Interviewer: The target is a rhodanese domain-containing protein from uncultured Sulfurovum sp.: MMKINLLLILLTVNLLSKTEIGCNVLLKQEPMGCSVPNVLTESKPLIVVDTPILKKNITAISEQLDVVEVLHEDKKLKIERLLVDKFQTCPPFCIEPMNIQDVKTVGELETLAFIEKLKEKQAQLLVDVRENRLYQSATIPGAVNLPLRMLEDKSQYQTAVLELLGAKTFLNKGKRKWTFKNVQSLLIFGNSVSSNEASRAIKKLLALGYPSHKLRYYRAGINAWTALGLSTYSSK

The starting design is a 75-residue minibinder: MSKLEELRRERRELIREFMEWLNEEGPKIMERAEKGAGTKEGKKAMKEFEELREKYMKKYKKLEKEIEEEEEEEE

This is the structural model for those sequences.
């Protein structure tokens, strides 16, 4: 309910217009910025077309990328971009990078490139750190769910999660120590720029000793992803 | 799909499956362990959690060995 309403609100607020979907994809030819020349149409209610015609509103993701295929739960999923309507505001179109220490902030195109490399099967994970109910409602195809709370020091899950990421543990004078020599590379996202679960997860991993070059931060989160018209997956 | 690609896909799927289990069943086991702390019931709950974790870690380590062997052959 709430997630569905939030998704609809994002779609109506986030109009992935024609030319500047993702500031790092669309090159502005003249006045710079994340805004399009705003063709203010008179505000007549759009008639919602309740037909398969919605499939015809799929557009290329970028000049060189039409679709990304990914395996999720052994299903072949496609990430496509819907052409969305035009009322654009910041965010998500004006999200500046905020690196956490040496961890790079990435946008949707770098995230899509990361997802494409999952086909090459490198030691990489796309990680949704939101609570499980949000993940099941809608996630980025290919993501695994690692809720932030499982990384907390008091969590009984922390040891198991870190070991499955490839970390190894031992006791030194009765204290647990971790090594991170051969860990997964993680691209971490949460809900939006206004939520902090992704940044907190990254800071926690760094504090535990996770190598920063193995982490990437999709700060814009799934709200921006859906606002850009990119496909999600629901496992309900 | 090469053998190495398939093995890496299997490792990623194993991680996803374990996280799915943790999200769905983990809280139920931990509630039992907390309610029964210090009792036979609580110890049984913690043993169930550890046995499943060990099952996944055994599969994970096997996949890691197979992946390492394939990476050496492809060099």
């Amino acid at each position: 309910m709430m997630k569905i309403n939030l998704l609809l609100i994002l779609l109506t607020v986030n109009l992935l217009s024609k030319t500047e979907i993702g500031c790092n994809v669309l090159l502005k030819q003249e006045p710079m910025g994340c805004s399009v020349p705003n063709v203010l149409t008179e505000s007549k209610p759009l008639i919602v077309v309740d037909t398969p015609i919605l499939k015809k509103n799929i557009t290329a993701i970028s000049e060189q990328l039409d679709v990304v295929e990914v395996l999720h739960e052994d299903k072949k999923l496609k990430i496509e971009r819907l052409l969305v309507d035009k009322f654009q505001t910041c965010p998500p179109f004006c999200i500046e990078p905020m690196n956490i220490q040496d961890v790079k902030t990435v946008g949707e195109l770098e995230t899509l490139a990361f997802i494409e490399k999952l086909k090459e099967k490198q030691a990489q994970l796309l990680v949704d750190v939101r609570e499980n109910r949000l993940y099941q409602s809608a996630t980025i195809p290919g993501a695994v769910n690692l809720p932030l709370r499982m990384l907390e020091d008091k969590s009984q899950y922390q040891t198991a999660v870190l070991e499955l990421l490839g970390a190894k543990t031992f006791l030194n004078k009765g204290k647990r120590k971790w090594t991170f020599k051969n860990v997964q590379s993680l691209l971490i996202f949460g809900n939006s720029v206004s939520s902090n679960e992704a940044s907190r997860a990254i800071k926690k991993l760094l504090a535990l000793g996770y190598p920063s070059h193995k982490l990437r931060y999709y700060r814009a989160g799934i709200n921006a992803w859906t606002a850009l018209g990119l496909s999600t997956y629901s496992s309900k | 799909m090469s053998k190495l690609e398939e093995l890496r896909r299997e490792r990623r799927e194993l991680i996803r499956e374990f996280m799915e289990w943790l999200n769905e069943e983990g809280p139920k086991i931990m509630e039992r362990a907390e309610k029964g702390a210090g009792t036979k019931e609580g110890k049984k709950a913690m043993k169930e959690f550890e046995e499943l974790r060990e099952k996944y870690m055994k599969k994970y380590k096997k996949l890691e060995k197979e992946i390492e062997e394939e990476e050496e052959e492809e060099e």

How does it sit?

Designer: The structures are computer models, and every effect on binding is predicted from them rather than measured. Helix 1 makes most of the contacts, running from target K121 past L125 and V144 to Y157. Helix 2 lies against the target helix bearing A160, E163 and L164.

Interviewer: What does R9→Q do in the binder's helix 1?

Designer: It is predicted to be tolerated, without gain. Glutamine still touches target L71 but loses the salt bridge to D74, which therefore seems dispensable. Only improvements enter the parent sequence, so arginine stays.

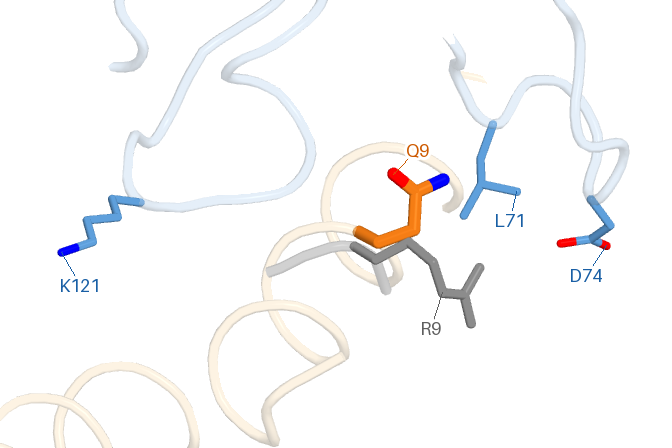
R9→Q near target L71 and D74, with the old side chain gray, the new one orange and target residues blue. Throughout, dashed lines are the polar contacts of just the one model drawn; the text counts only contacts that most of the models share.

Interviewer: And Y60→H, in helix 2?

Designer: Expected affinity holds level. Histidine keeps tyrosine's contact with target L164 and adds a hydrogen bond to its backbone as the pose shifts, with no net benefit.

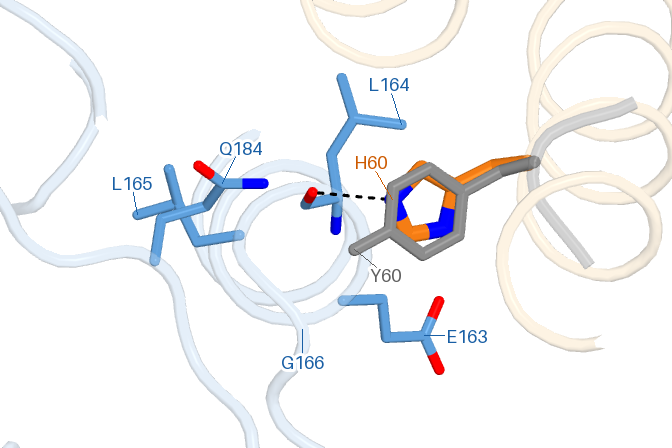
Y60→H beside target E163, L164 and G166.

Interviewer: What about Y60→F?

Designer: This too is predicted to be tolerated. Phenylalanine rests on target L164 as tyrosine does, suggesting that the ring is enough.

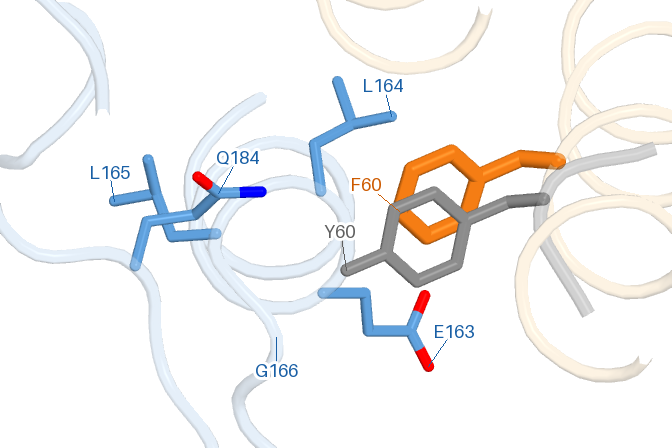
Y60→F beside target E163, L164 and G166.

Interviewer: How does M19→L fare?

Designer: It is predicted to stabilize the complex, and joins the parent sequence. Midway along helix 1, methionine touches target N145, L146 and V161, while leucine meets V144, L146 and L164. Its branched, less flexible side chain may fit this hydrophobic patch better.

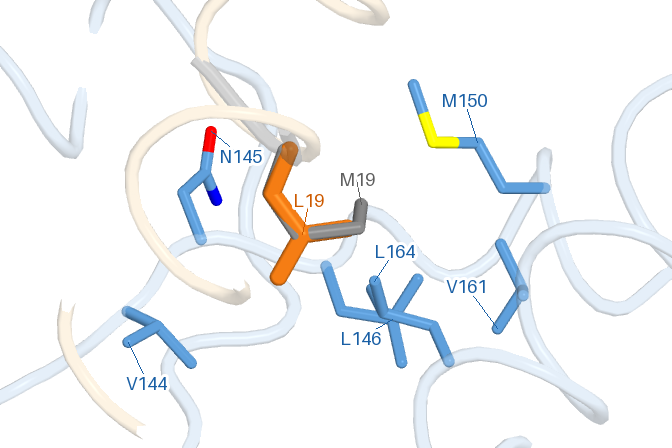
M19→L among target V144, L146, V161 and L164.

Interviewer: And E5→Y, near the start of helix 1?

Designer: Affinity is expected to stay about the same. Glutamate only grazes target K119, E120 and K121. Tyrosine settles against K119, but that peripheral contact apparently adds little.

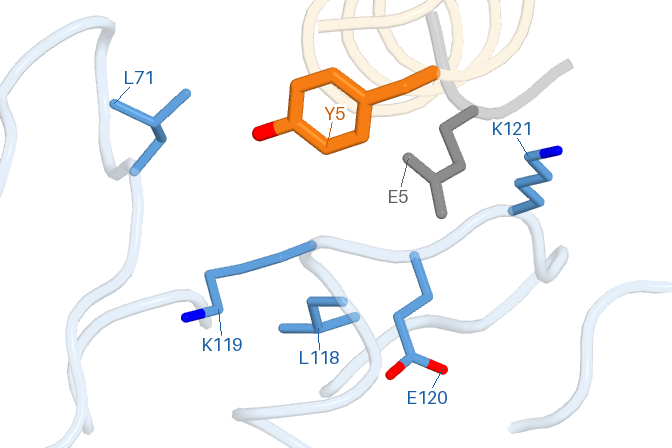
E5→Y near target K119, E120 and K121.

Interviewer: What happens with R12→L/L22→N/M46→Q/Y60→L?

Designer: This variant is predicted to be severely damaging, and cannot be placed reliably on the target. In the parent sequence, R12 lies against target L118 and L125, L22 against M150 and Y157, and Y60 against L164, while M46 just brushes Q156. R12 and Y60 also hydrogen-bond to the target backbone. Losing those bonds or making position 22 polar could hurt, but no edit can be singled out.

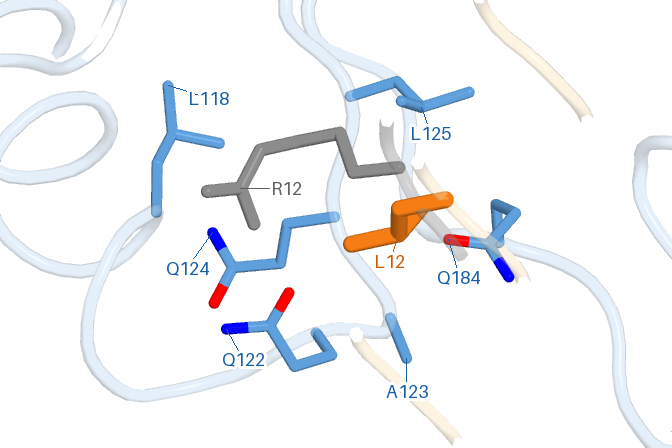
R12→L near target L118 and L125.

Interviewer: What about R11→Q?

Designer: It is expected to enhance affinity, so it is carried forward. Arginine hardly reaches target A123 and Q184, whereas the shorter glutamine hydrogen-bonds to Q184. Binder R8 also gains contact with target A123, and binder Y60 bonds to the backbone of G166, so the benefit may be partly indirect.

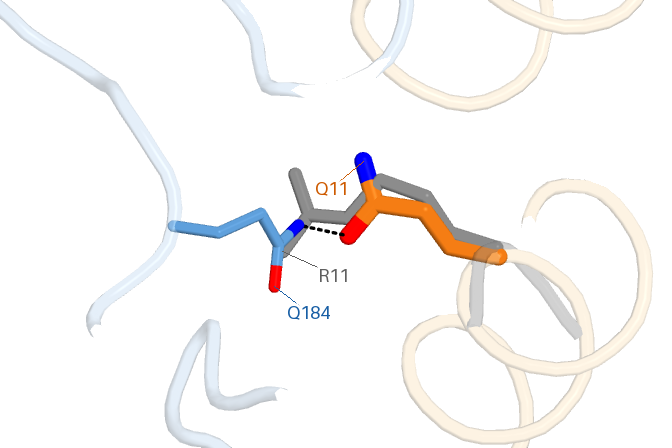
R11→Q beside target Q184, with the old binder laid onto the new pose.

Interviewer: And E20→Q?

Designer: The edit is predicted to be neutral. It removes a negative charge near target E73, and binder N23 gains a hydrogen bond to N145, but glutamine itself finds no lasting partner. The repulsion may cost little.

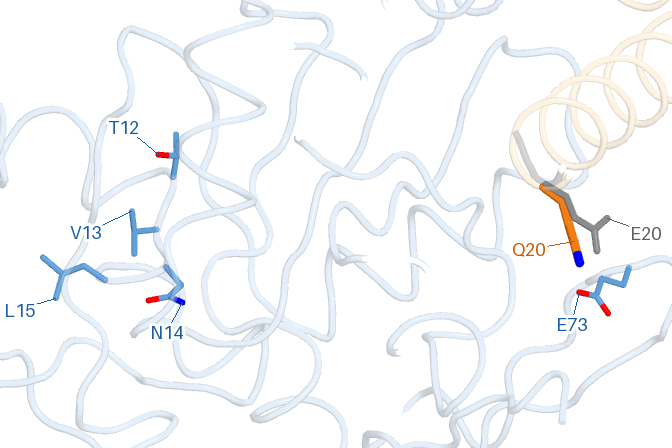
E20→Q with target N14, L15 and E73.

Interviewer: How about R8→I/R9→W/G26→W/K59→R?

Designer: Together they are predicted to destabilize the complex. Binder R8 loses its hydrogen bond to the target K121 backbone, R9 its salt bridge to D74, and G26 its backbone bond to Y157. Their replacements still touch the target, while position 59 has no steady contact either way. The pose shifts, separating binder F49 from Y157. Hydrophobic bulk may substitute poorly for those polar contacts, though the blame cannot be divided.

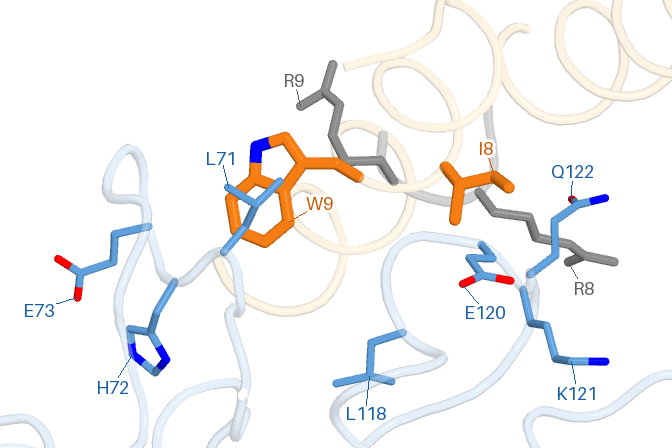
R8→I/R9→W near target L71, E120, K121 and Q122.

Interviewer: And E10→Y/F49→P/K55→R/K59→E?

Designer: That combination is expected to reduce affinity. Of these positions, only F49 steadily touches the target, at Y157. Proline loses that contact and may distort helix 2, which would fit the shifted pose, but its effect is not isolated.

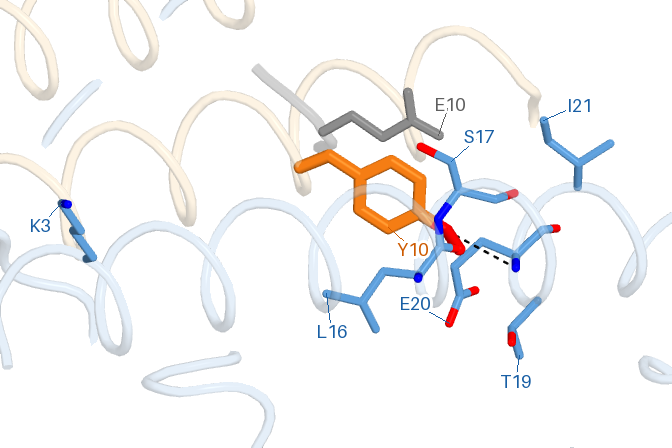
E10→Y with target L16, S17 and T19.

Interviewer: What does N23→Q do?

Designer: It is predicted to be tolerated, leaving the parent sequence unchanged. Glutamine keeps the contacts with target N132, P147, M150 and the N145 backbone, and adds another hydrogen bond to N145. Binder E20 gains target N132 and Y135, but binder I15 loses Q184 and L19 loses N145, so the changes may cancel.

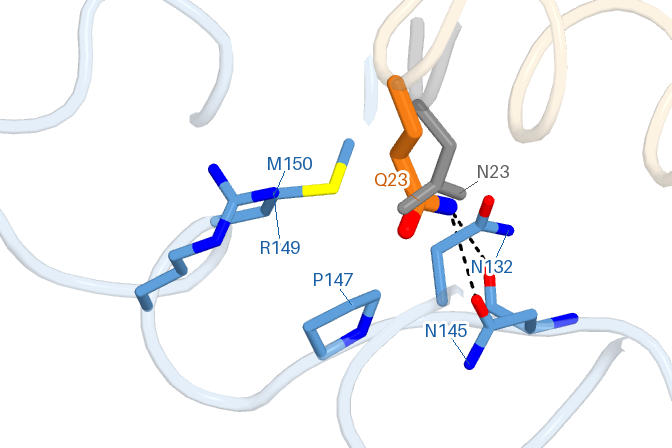
N23→Q among target N132, N145, P147 and M150.

Interviewer: And Y60→F in the current parent sequence?

Designer: Again, little change in affinity is expected. Tyrosine now hydrogen-bonds to the backbone of target L164 and G166. Phenylalanine gives that up but stays against L164, suggesting that packing matters more here.

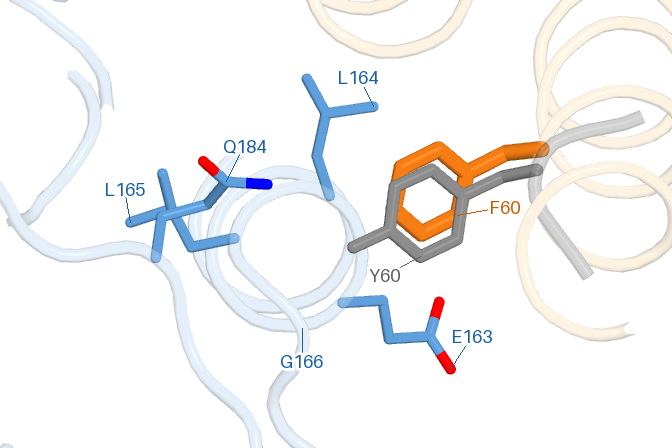
Y60→F near target L164, G166 and Q184.

Interviewer: What about E5→Q/N23→Q/R53→Y/Y60→F?

Designer: This variant is predicted to be advantageous, and becomes the parent sequence. Binder Q5 stays against target E120 and K121, and Q23 adds its bond to N145. Y53 keeps contact with A160 but loses arginine's salt bridge to E163, while F60 rests on E163 and L164 without tyrosine's hydrogen bonds. The pose shifts, and binder E20 engages target N132, Y135 and Q136. The edits at 23 and 60 are neutral alone, so the gain may come from the other two or from the combination.

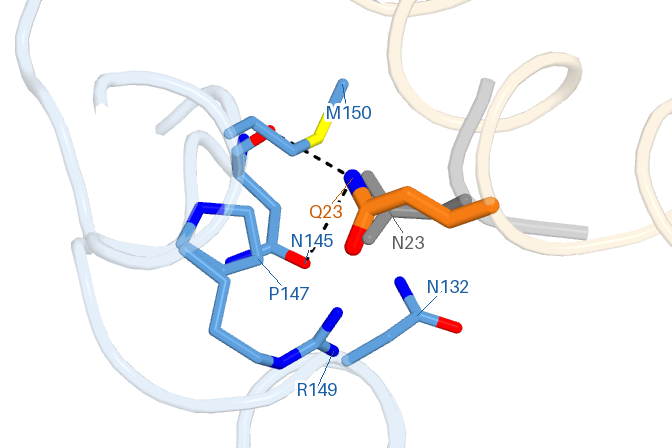
N23→Q beside target N132, N145, P147 and M150.

Interviewer: How does I15→W fare?

Designer: It is predicted to destabilize the complex greatly. Isoleucine nestles against target L125 and L164, and with tryptophan no dependable pose emerges. The large ring probably cannot fit there.

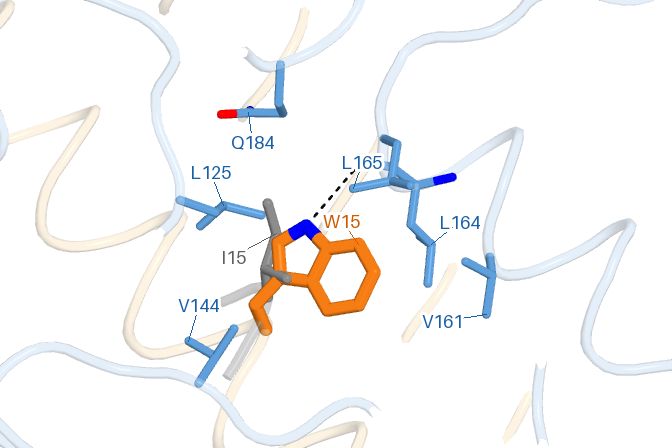
I15→W among target L125, V144 and L164.

Interviewer: And Q5→D?

Designer: Expected affinity is essentially unchanged. Aspartate still touches target E120 and trades packing against K121 for a hydrogen bond to its backbone. Binder R12 gains bonds to the same loop, without evident benefit.

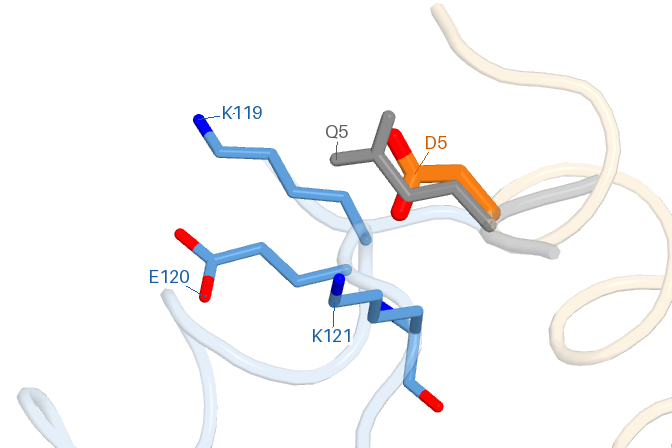
Q5→D near target K119, E120 and K121.

Interviewer: Which design comes out best overall?

Designer: The one carrying E5→Q/R11→Q/M19→L/N23→Q/R53→Y/Y60→F, which has a confidently modelled interface and is predicted to bind far better than the start: MSKLQELRREQRELIREFLEWLQEEGPKIMERAEKGAGTKEGKKAMKEFEELYEKYMKKFKKLEKEIEEEEEEEE

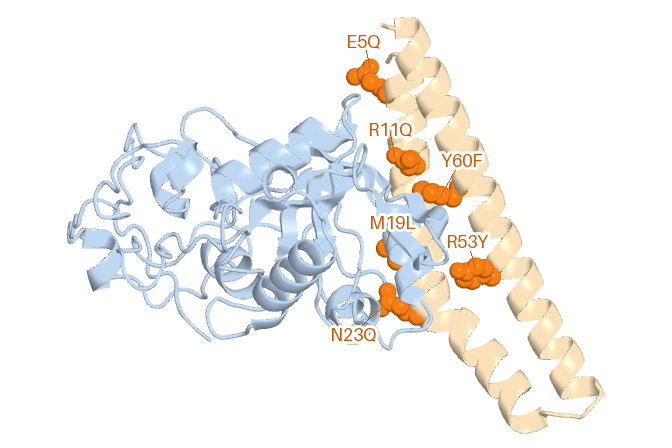
The final complex, with the target pale blue, the binder pale orange and side chains that differ from the start as orange spheres.

Interviewer: So what does this target want from a binder?

Designer: The predictions favor medium-sized, branched hydrophobic residues at binder positions 15 and 19, against target L125, V144, L146 and L164, and glutamine at 11 to reach Q184. Around that core, the best design has R8 and R12 bonding to the target backbone, L22 against M150 and Y157, Q23 at N145, and aromatic rings at 53 and 60 along the target helix, although support for these comes only from combined edits.

Position 5 accepts varied side chains, 9 and 20 accept glutamine, and 60 accepts different rings. An extra hydrogen bond does not guarantee a gain. The predictions argue against tryptophan at 15 and, less directly, against proline within helix 2 or replacing several interface residues with very different chemistry at once.